Engineer: The target is a TIGR02453 family protein from Eubacteriales, possibly just one domain of it.

Target sequence: MPFSQQSVDFLFENRLHDSREWFRDHKQTYAEQVTEPMKQLILDVAPAVLKIDPLIEINPARISRIYRDMRLNPDSIFRDHIWYTFSRTREQYHALPGFYFSIGAGGISYGCGYYCASAQSMQKLRRLILAGDDCFKEAFLAAEKLKGFEMFGDLYKRSKFPDQPEELRRWLDRKSIGFSLDASDPEIMFSDKLSQRVARDFKKLAPFYELCMKAEASPE

Starting minibinder: SLDAYLNRKYRKGETLRDILEELERTGITPEAIGSPDVSPAIVERLIKRQLTRLMDMGRRREAKEVYRIMEEQGLREAFIALRELLRQ

Backbone model:
């Protein structure tokens, strides 16, 4: 079952009302229009992700909660979005890169990368970039062919690598790094082909994912 | 974390002027709303995105008023109301 206008309308209205009573009264809509389509998308995308990395965990029950942590965000009860992360088990691999899919009131977002990389992870990644590693060359070429994706991750205010070409500095001068696509077009978001599109785009991000995992496997 | 990244993506620490500039950059005018050249679904989503940003700034009451106008009067009237709110 694809997402629909009812999916994004629920997410918006639940955030607008920001009321436990309202959510309780609309819980069936949440399940039918938001979480069930998300579970189906996860299952449909899973084969492509497992082909990239067979150690990635697939567990549709681990869709994010719609409740905010009010200890950290006391000004609201609900998020306006939910997400799922395709990543290896966290027990030994905290802060590893992963793939994600998110739907919110404003549309969908999906991509791959580190959402808050450790300094060690970025140092390892930069080492591969500066060495001209073959995994980096593949990731660089793949990234140039991406359509609709943006590279994310905060840049340093001053370049730490002034002697490097700008196109390498774009990778080197980030505190964290990933690629994301945002879409709000109903012909994309509500398509019964959305999971196929996400799976194909994740395959295009595989060289980047593999670069990051090679970096993680590198010695300090 | 992904939660933090998505919150920044959907909840920017922005001013009313920042939101107004983004709205104006779309090139959509109230007069164009309702014409075949402008998708109602795209306009509705644009408005709702800006209302979410207003709520993240602590302006839920104002966001609810624009939403009420949208439901009762339509997209053009909501767009006008939103723009007037942002020009304060």
């Amino acid at each position: 079952m694809p997402f629909s206008q009812q999916s994004v309308d629920f997410l918006f209205e639940n955030r607008l009302h920001d009321s436990r009573e309202w959510f309780r009264d609309h819980k069936q809509t949440y399940a039918e229009q938001v979480t069930e389509p998300m579970k189906q998308l996860i299952l449909d995308v899973a084969p492509a992700v497992l082909k990239i990395d067979p150690l990635i965990e697939i567990n549709p029950a681990r869709i994010s909660r719609i409740y905010r942590d009010m200890r950290l965000n006391p000004d609201s009860i609900f998020r306006d979005h939910i997400w799922y992360t395709f990543s290896r088990t966290r027990e030994q691999y905290h802060a590893l890169p992963g793939f994600y899919f998110s739907i919110g009131a404003g549309g969908i977002s999906y991509g791959c990368g580190y959402y808050c990389a450790s300094a060690q992870s970025m140092q390892k990644l930069r080492r591969l970039i500066l060495a001209g590693d073959d995994c980096f060359k593949e990731a660089f070429l793949a990234a140039e062919k991406l359509k609709g994706f943006e590279m994310f991750g905060d840049l340093y205010k001053r370049s730490k690598f002034p002697d490097q070409p700008e196109e390498l500095r774009r990778w080197l001068d980030r505190k964290s790094i990933g690629f994301s696509l945002d879409a709000s077009d109903p012909e994309i978001m509500f398509s019964d082909k959305l999971s196929q599109r996400v799976a194909r785009d994740f395959k295009k991000l595989a060289p980047f994912y593999e670069l990051c995992m090679k970096a993680e496997a590198s010695p300090e | 974390s992904l939660d933090a990244y998505l919150n920044r993506k959907y909840r920017k620490g922005e001013t009313l002027r920042d939101i107004l500039e983004e709205l104006e950059r779309t090139g959509i005018t109230p007069e164009a709303i309702g014409s075949p050249d402008v998708s109602p679904a795209i306009v509705e989503r644009l408005i709702k995105r800006q209302l979410t940003r207003l709520m993240d700034m602590g302006r839920r009451r104002e966001a609810k008023e624009v939403y009420r106008i949208m439901e009762e009067q339509g997209l053009r009237e909501a767009f006008i109301a939103l723009r007037e709110l942002l020009r304060q």

All structures and effects on binding here are computed, not measured.

Is Y5W with K9Y likely to strengthen binding?

Analyst: Yes, likely, and this becomes the template. In the binder's first helix, Tyr5 touches target Tyr115 and Phe152 and hydrogen-bonds to Ser180; Trp5 keeps only Tyr115. Tyr9 gives up Lys9's salt bridge to target Asp182. Those losses don't explain a gain, but the binder also repositions, bringing its Leu6 against target Tyr115 and its Ala41 against Pro186.

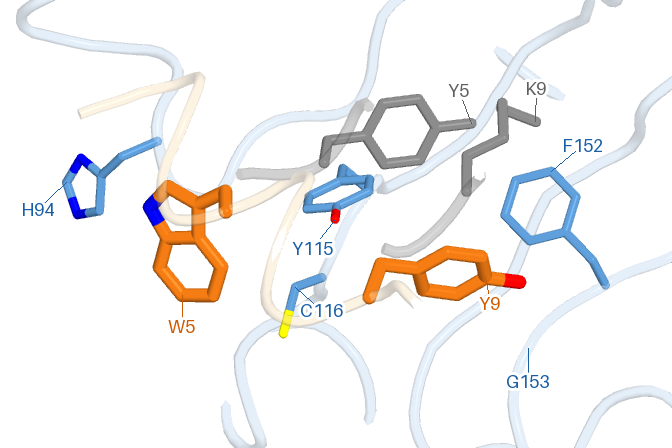
Y5W and K9Y near target Tyr115 and Phe152, with old side chains gray, new ones orange and target residues blue. These views use one predicted model apiece and draw its polar contacts as dashes; the text follows the consensus of the predictions, so the two can differ.

Engineer: Determine whether binding rises after R45E with K48L.

Analyst: No, predicted binding falls sharply, and the binder finds no reliable placement. Its Arg45 and Lys48, in helix 3, both form salt bridges with target Asp9. The mutations remove those positive charges and add a negative one, which probably suits this acidic spot poorly.

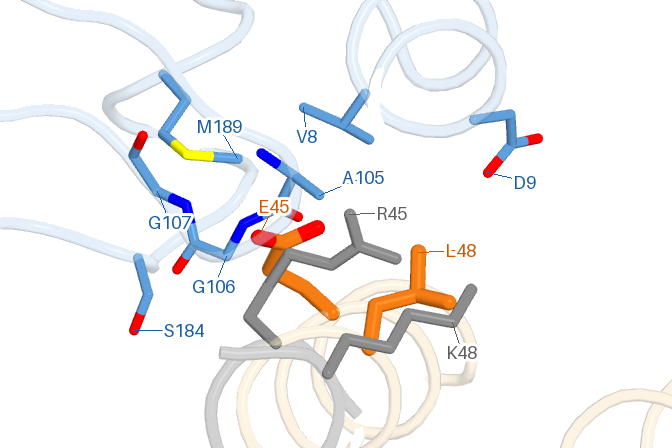
R45E and K48L, with target Val8, Asp9 and Ser184.

Engineer: Y9V with R60L: good idea or bad idea for binding?

Analyst: Bad idea; predicted binding drops steeply. Binder Val9 gains a contact with target Phe152. In helix 4, however, Arg60 has a salt bridge to target Asp18 and hydrogen bonds to the backbone of Leu16 and His17, while Leu60 merely rests against Leu16. Losing those polar links may be the cost, though the binder also moves.

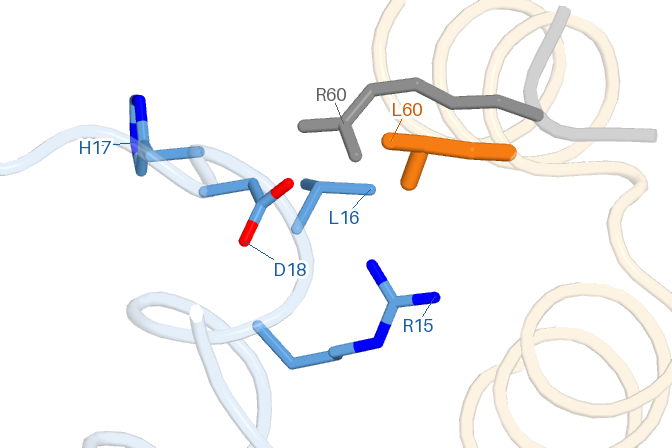
R60L, with target Arg15, Leu16, His17 and Asp18.

Engineer: Does the Y9F, R45Y variant bind better or worse than the template?

Analyst: Much worse, by prediction, with no dependable binding arrangement. Binder Tyr9 has no lasting contact to lose, whereas Arg45 reaches target Val8, Asp9, Ser184 and the Ala105 backbone. A bulky, neutral ring there is the likelier culprit, though this trial can't separate the mutations.

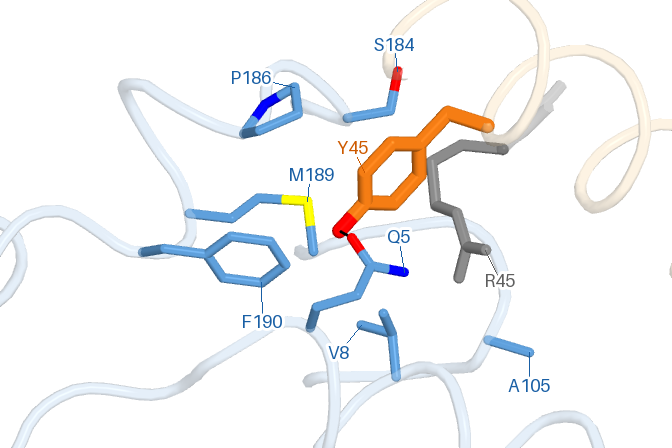
R45Y, with target Val8, Ala105, Ser184 and Pro186.

Engineer: Is I42R likely to strengthen binding?

Analyst: No, it probably weakens it. Binder Ile42, in helix 3, lies against target Asp185. Arginine might seem a natural partner for that acid, yet it makes no lasting contact, and binder Arg45 loses its salt bridge to target Asp9. The extra length or charge may unsettle this stretch.

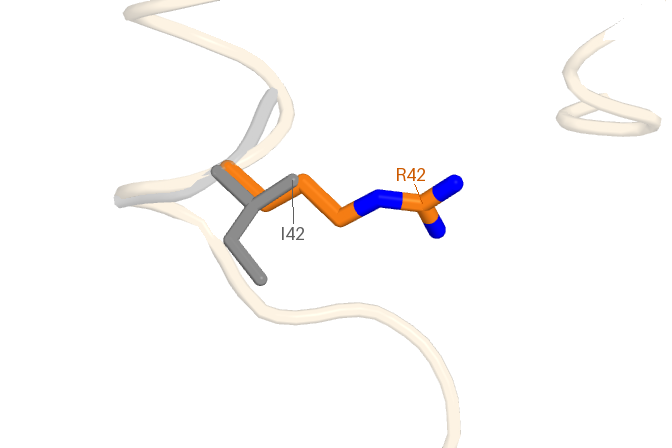
I42R, with no target residue near enough to draw.

Engineer: Determine whether binding rises after L6W with D56Y.

Analyst: No, it is predicted to fall. Binder Leu6 sits against target Trp83 and Tyr115; the larger Trp6 meets Tyr100 instead, and the binder shifts. In helix 3, Asp56's salt bridges to target Arg15 and Arg68 give way to a hydrogen bond from Tyr56 to Asp80. Either exchange could be responsible.

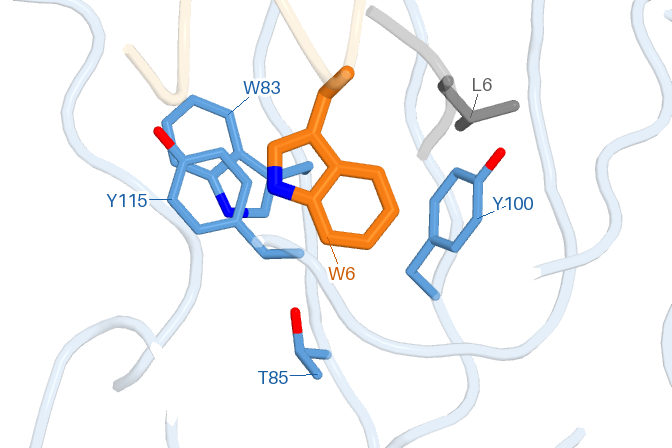
L6W, with target Trp83, Tyr100 and Tyr115.

Engineer: Y10F with D56R: good idea or bad idea?

Analyst: Good idea; predicted affinity rises, and this is the new template. Binder position 10 has no persistent contact with either ring. Arg56 trades Asp56's bridges to target Arg15 and Arg68 for one to Asp80. As the binder resettles, its Asp3 pairs with target Arg68 and its Leu6 meets Tyr100. The charge reversal plausibly favors this arrangement, but Phe10 may share the credit.

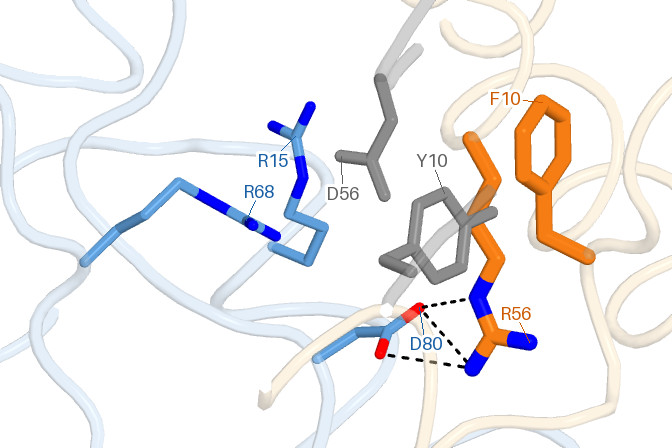
D56R and Y10F, with target Arg15, Arg68 and Asp80.

Engineer: Would R45E with R60K bind better or worse?

Analyst: Worse; modelled binding drops. Binder Arg45 now rests on target Pro186, while Glu45 hydrogen-bonds to Gln5 but sits near the similarly charged Asp9. Binder Lys60 forms a salt bridge with target Asp18, yet loses arginine's backbone hydrogen bonds to Leu16 and His17. Charge alone may not be enough there, though Glu45 clouds the comparison.

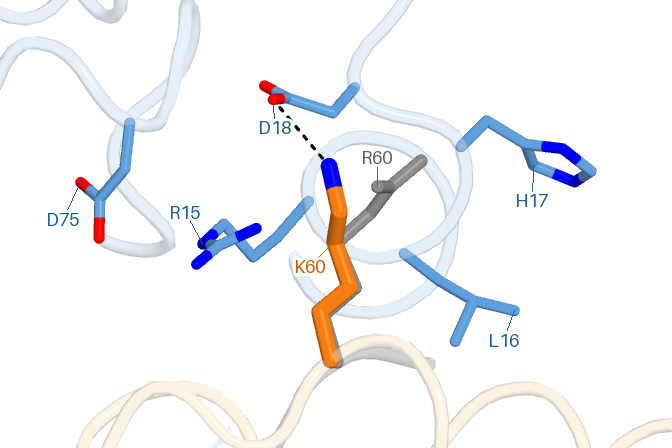
R60K, with target Leu16, His17 and Asp18.

Engineer: Is Q73E likely to strengthen binding?

Analyst: No, it is probably neutral, so the template stays. Binder position 73, in helix 4, keeps no contact with the target as either glutamine or glutamate, so the added charge presumably has little to act on.

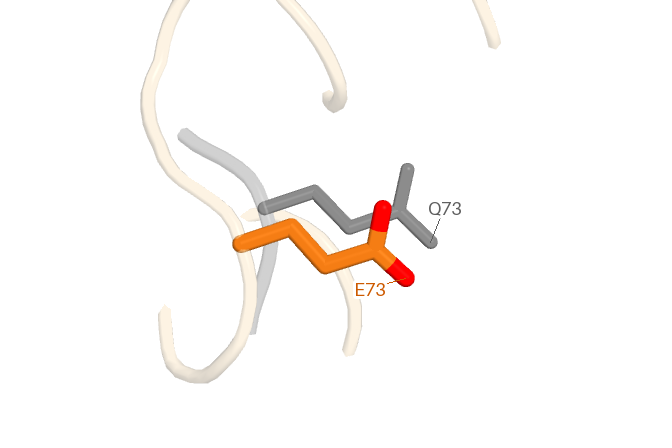
Q73E, with no target residue within drawing range.

Engineer: Determine whether binding rises after R49Y with R60F.

Analyst: No, computed binding falls. Binder Arg49, in helix 3, hydrogen-bonds to target Ser184, which Tyr49 only leans against. Binder Phe60 touches target Arg15 but gives up Asp18 and the backbone bonds to Leu16 and His17. Both rings replace hydrogen bonding with simple packing, apparently a poor trade overall.

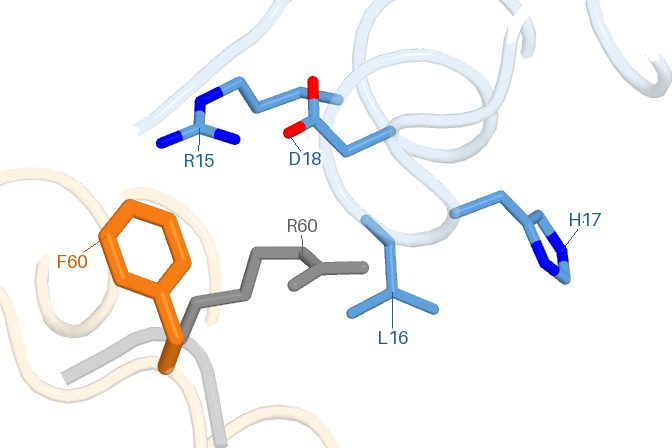
R60F, with target Arg15, Leu16, His17 and Asp18.

Engineer: M55N: good idea or bad idea?

Analyst: Bad idea; predicted binding drops heavily. Binder Met55, in helix 3, nestles against target Phe12, Arg15 and Leu16. The shorter, polar asparagine loses Phe12 and only grazes the others. As this mutation comes alone, it is good evidence that this largely hydrophobic patch needs a nonpolar side chain with reach.

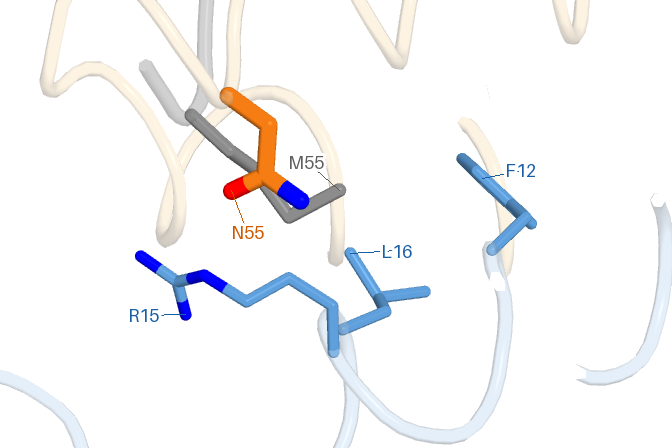
M55N, with target Phe12, Arg15 and Leu16.

Engineer: Does the R8A variant bind better or worse than the template?

Analyst: Neither; the prediction is about the same, and the template stands. Binder Arg8, in helix 1, only brushes target Asp182, and Ala8 brushes Ser180 and Asp182. Without a firm salt bridge, the arginine seems to contribute little.

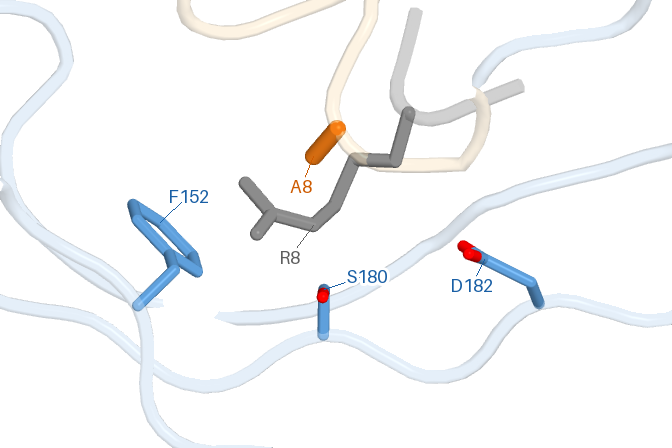
R8A, with target Phe152, Ser180 and Asp182.

Engineer: Is R8E with L51I likely to strengthen binding?

Analyst: No, it probably weakens it greatly. Binder Glu8 loses the faint contact with target Asp182. In helix 3, Ile51 still touches target Phe12 as Leu51 does, but the binder shifts and its Met55 comes away from that ring. Since alanine is tolerated at position 8, the trouble may be the new negative charge, isoleucine's different branching, or both.

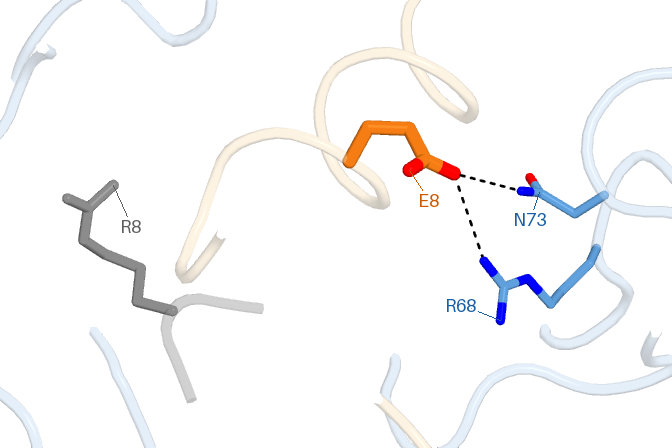
R8E, with target Arg68 and Asn73.

Engineer: Determine whether binding rises after W5R.

Analyst: No, it stays flat in the prediction, and we keep tryptophan. In this template, binder Trp5 contacts target Tyr100, Tyr115 and Phe152, while Arg5 retains only Tyr115. Arginine can lie flat against aromatic rings, which may compensate, but the contacts alone don't explain the tolerance.

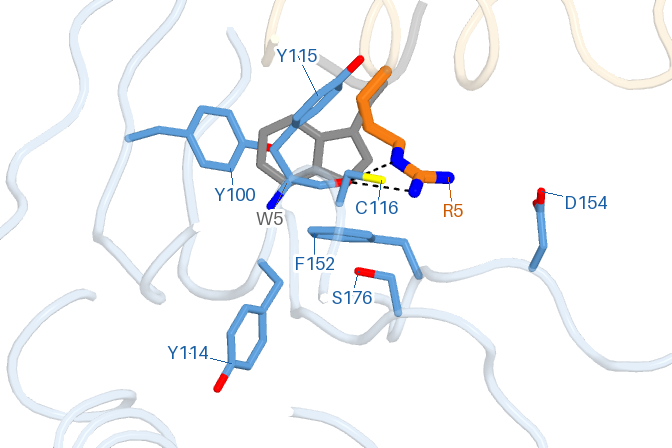
W5R, with target Tyr100, Tyr115 and Phe152.

Engineer: R60Y with A63K: good idea or bad idea?

Analyst: Bad idea; predicted binding drops sharply, leaving no trustworthy pose. Tyrosine replaces the binder arginine that bonds to the target backbone at Leu16 and His17. Nearby in helix 4, Ala63 just skims target Leu16, where a long, charged lysine may fit badly. Either could contribute.

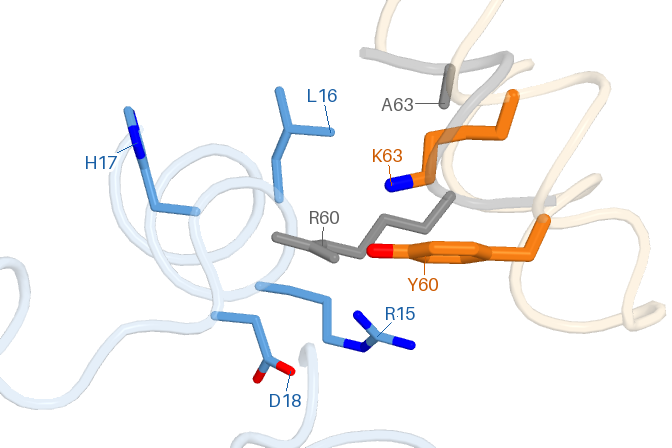
R60Y and A63K, with target Leu16, His17 and Asp18.

Engineer: Would R49K with K64H bind better or worse?

Analyst: Neither; expected binding is about the same, so the template is unchanged. Binder Lys49 loses Arg49's hydrogen bond to target Ser184, suggesting that bond is dispensable. In helix 4, His64 lies against target Leu16 just as Lys64 does.

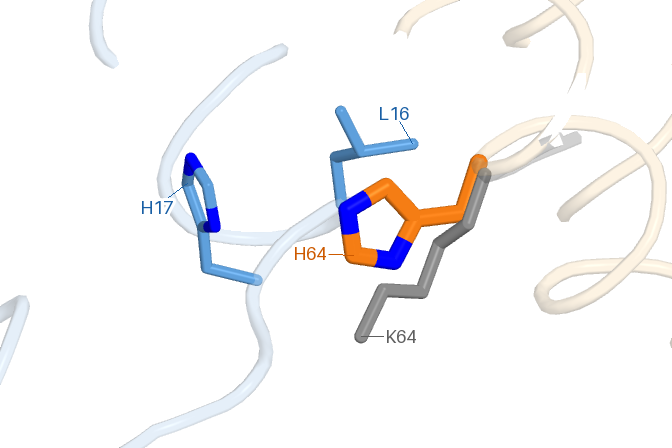
K64H, with target Leu16 and His17.

Engineer: Is Y9K likely to strengthen binding?

Analyst: Yes, likely, and it becomes the template. Binder Tyr9 only grazes target Ser109, whereas Lys9 hydrogen-bonds to Ser180 and forms a salt bridge with Asp182. A flexible, positive side chain appears to suit this polar, acidic spot, even though binder Asp3 loses target Arg68 and Leu6 loses Tyr100. This restores the starting residue, hinting that the first trial's gain owes more to Trp5.

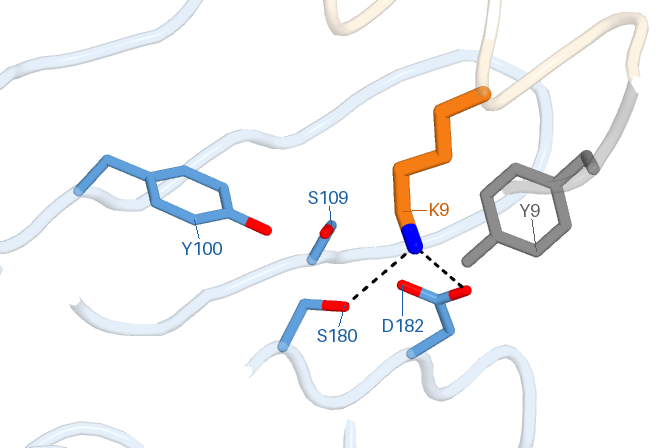
Y9K, with target Ser109, Ser180 and Asp182.

Engineer: Which design is best overall?

Analyst: That last template, which carries Y5W, Y10F and D56R. It is predicted to bind far better than the start, with a confidently modelled interface.

Final sequence: SLDAWLNRKFRKGETLRDILEELERTGITPEAIGSPDVSPAIVERLIKRQLTRLMRMGRRREAKEVYRIMEEQGLREAFIALRELLRQ

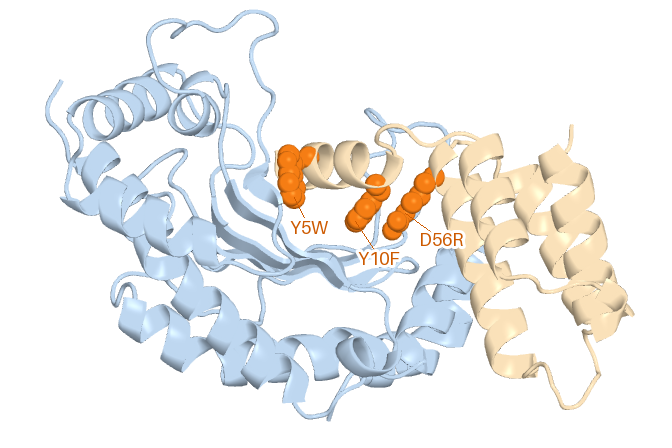
The whole final complex, with the target pale blue, the binder pale orange and side chains that differ from the start as orange spheres.

Engineer: What does this target want from a binder?

Analyst: The predictions favor nonpolar contact at two patches. At one, binder Met55, Leu51 and Tyr67 cover target Phe12, with Met55 and Tyr67 also reaching Leu16. At the other, binder Leu2, Trp5 and Leu6 meet the aromatic surface of target Trp83, Tyr100, Tyr115 and Phe152, although position 5 also accepts arginine. Binder Phe10 ends up against target His81.

Around these patches, the predictions favor positive side chains facing the target's acids: binder Lys9 with Asp182, Lys48 with Asp9, and Arg56 with Asp80. They also favor keeping binder Arg45 beside target Gln5 and Pro186, and Arg60 bonded to the backbone of target Leu16 and His17. Every replacement of those two arginines fares worse, though always alongside another mutation.

They argue against a short polar residue at binder position 55, arginine at 42 and, less certainly, acids at 8 or 45. Alanine at 8, lysine at 49 with histidine at 64, and glutamate at 73 are all predicted to make little difference.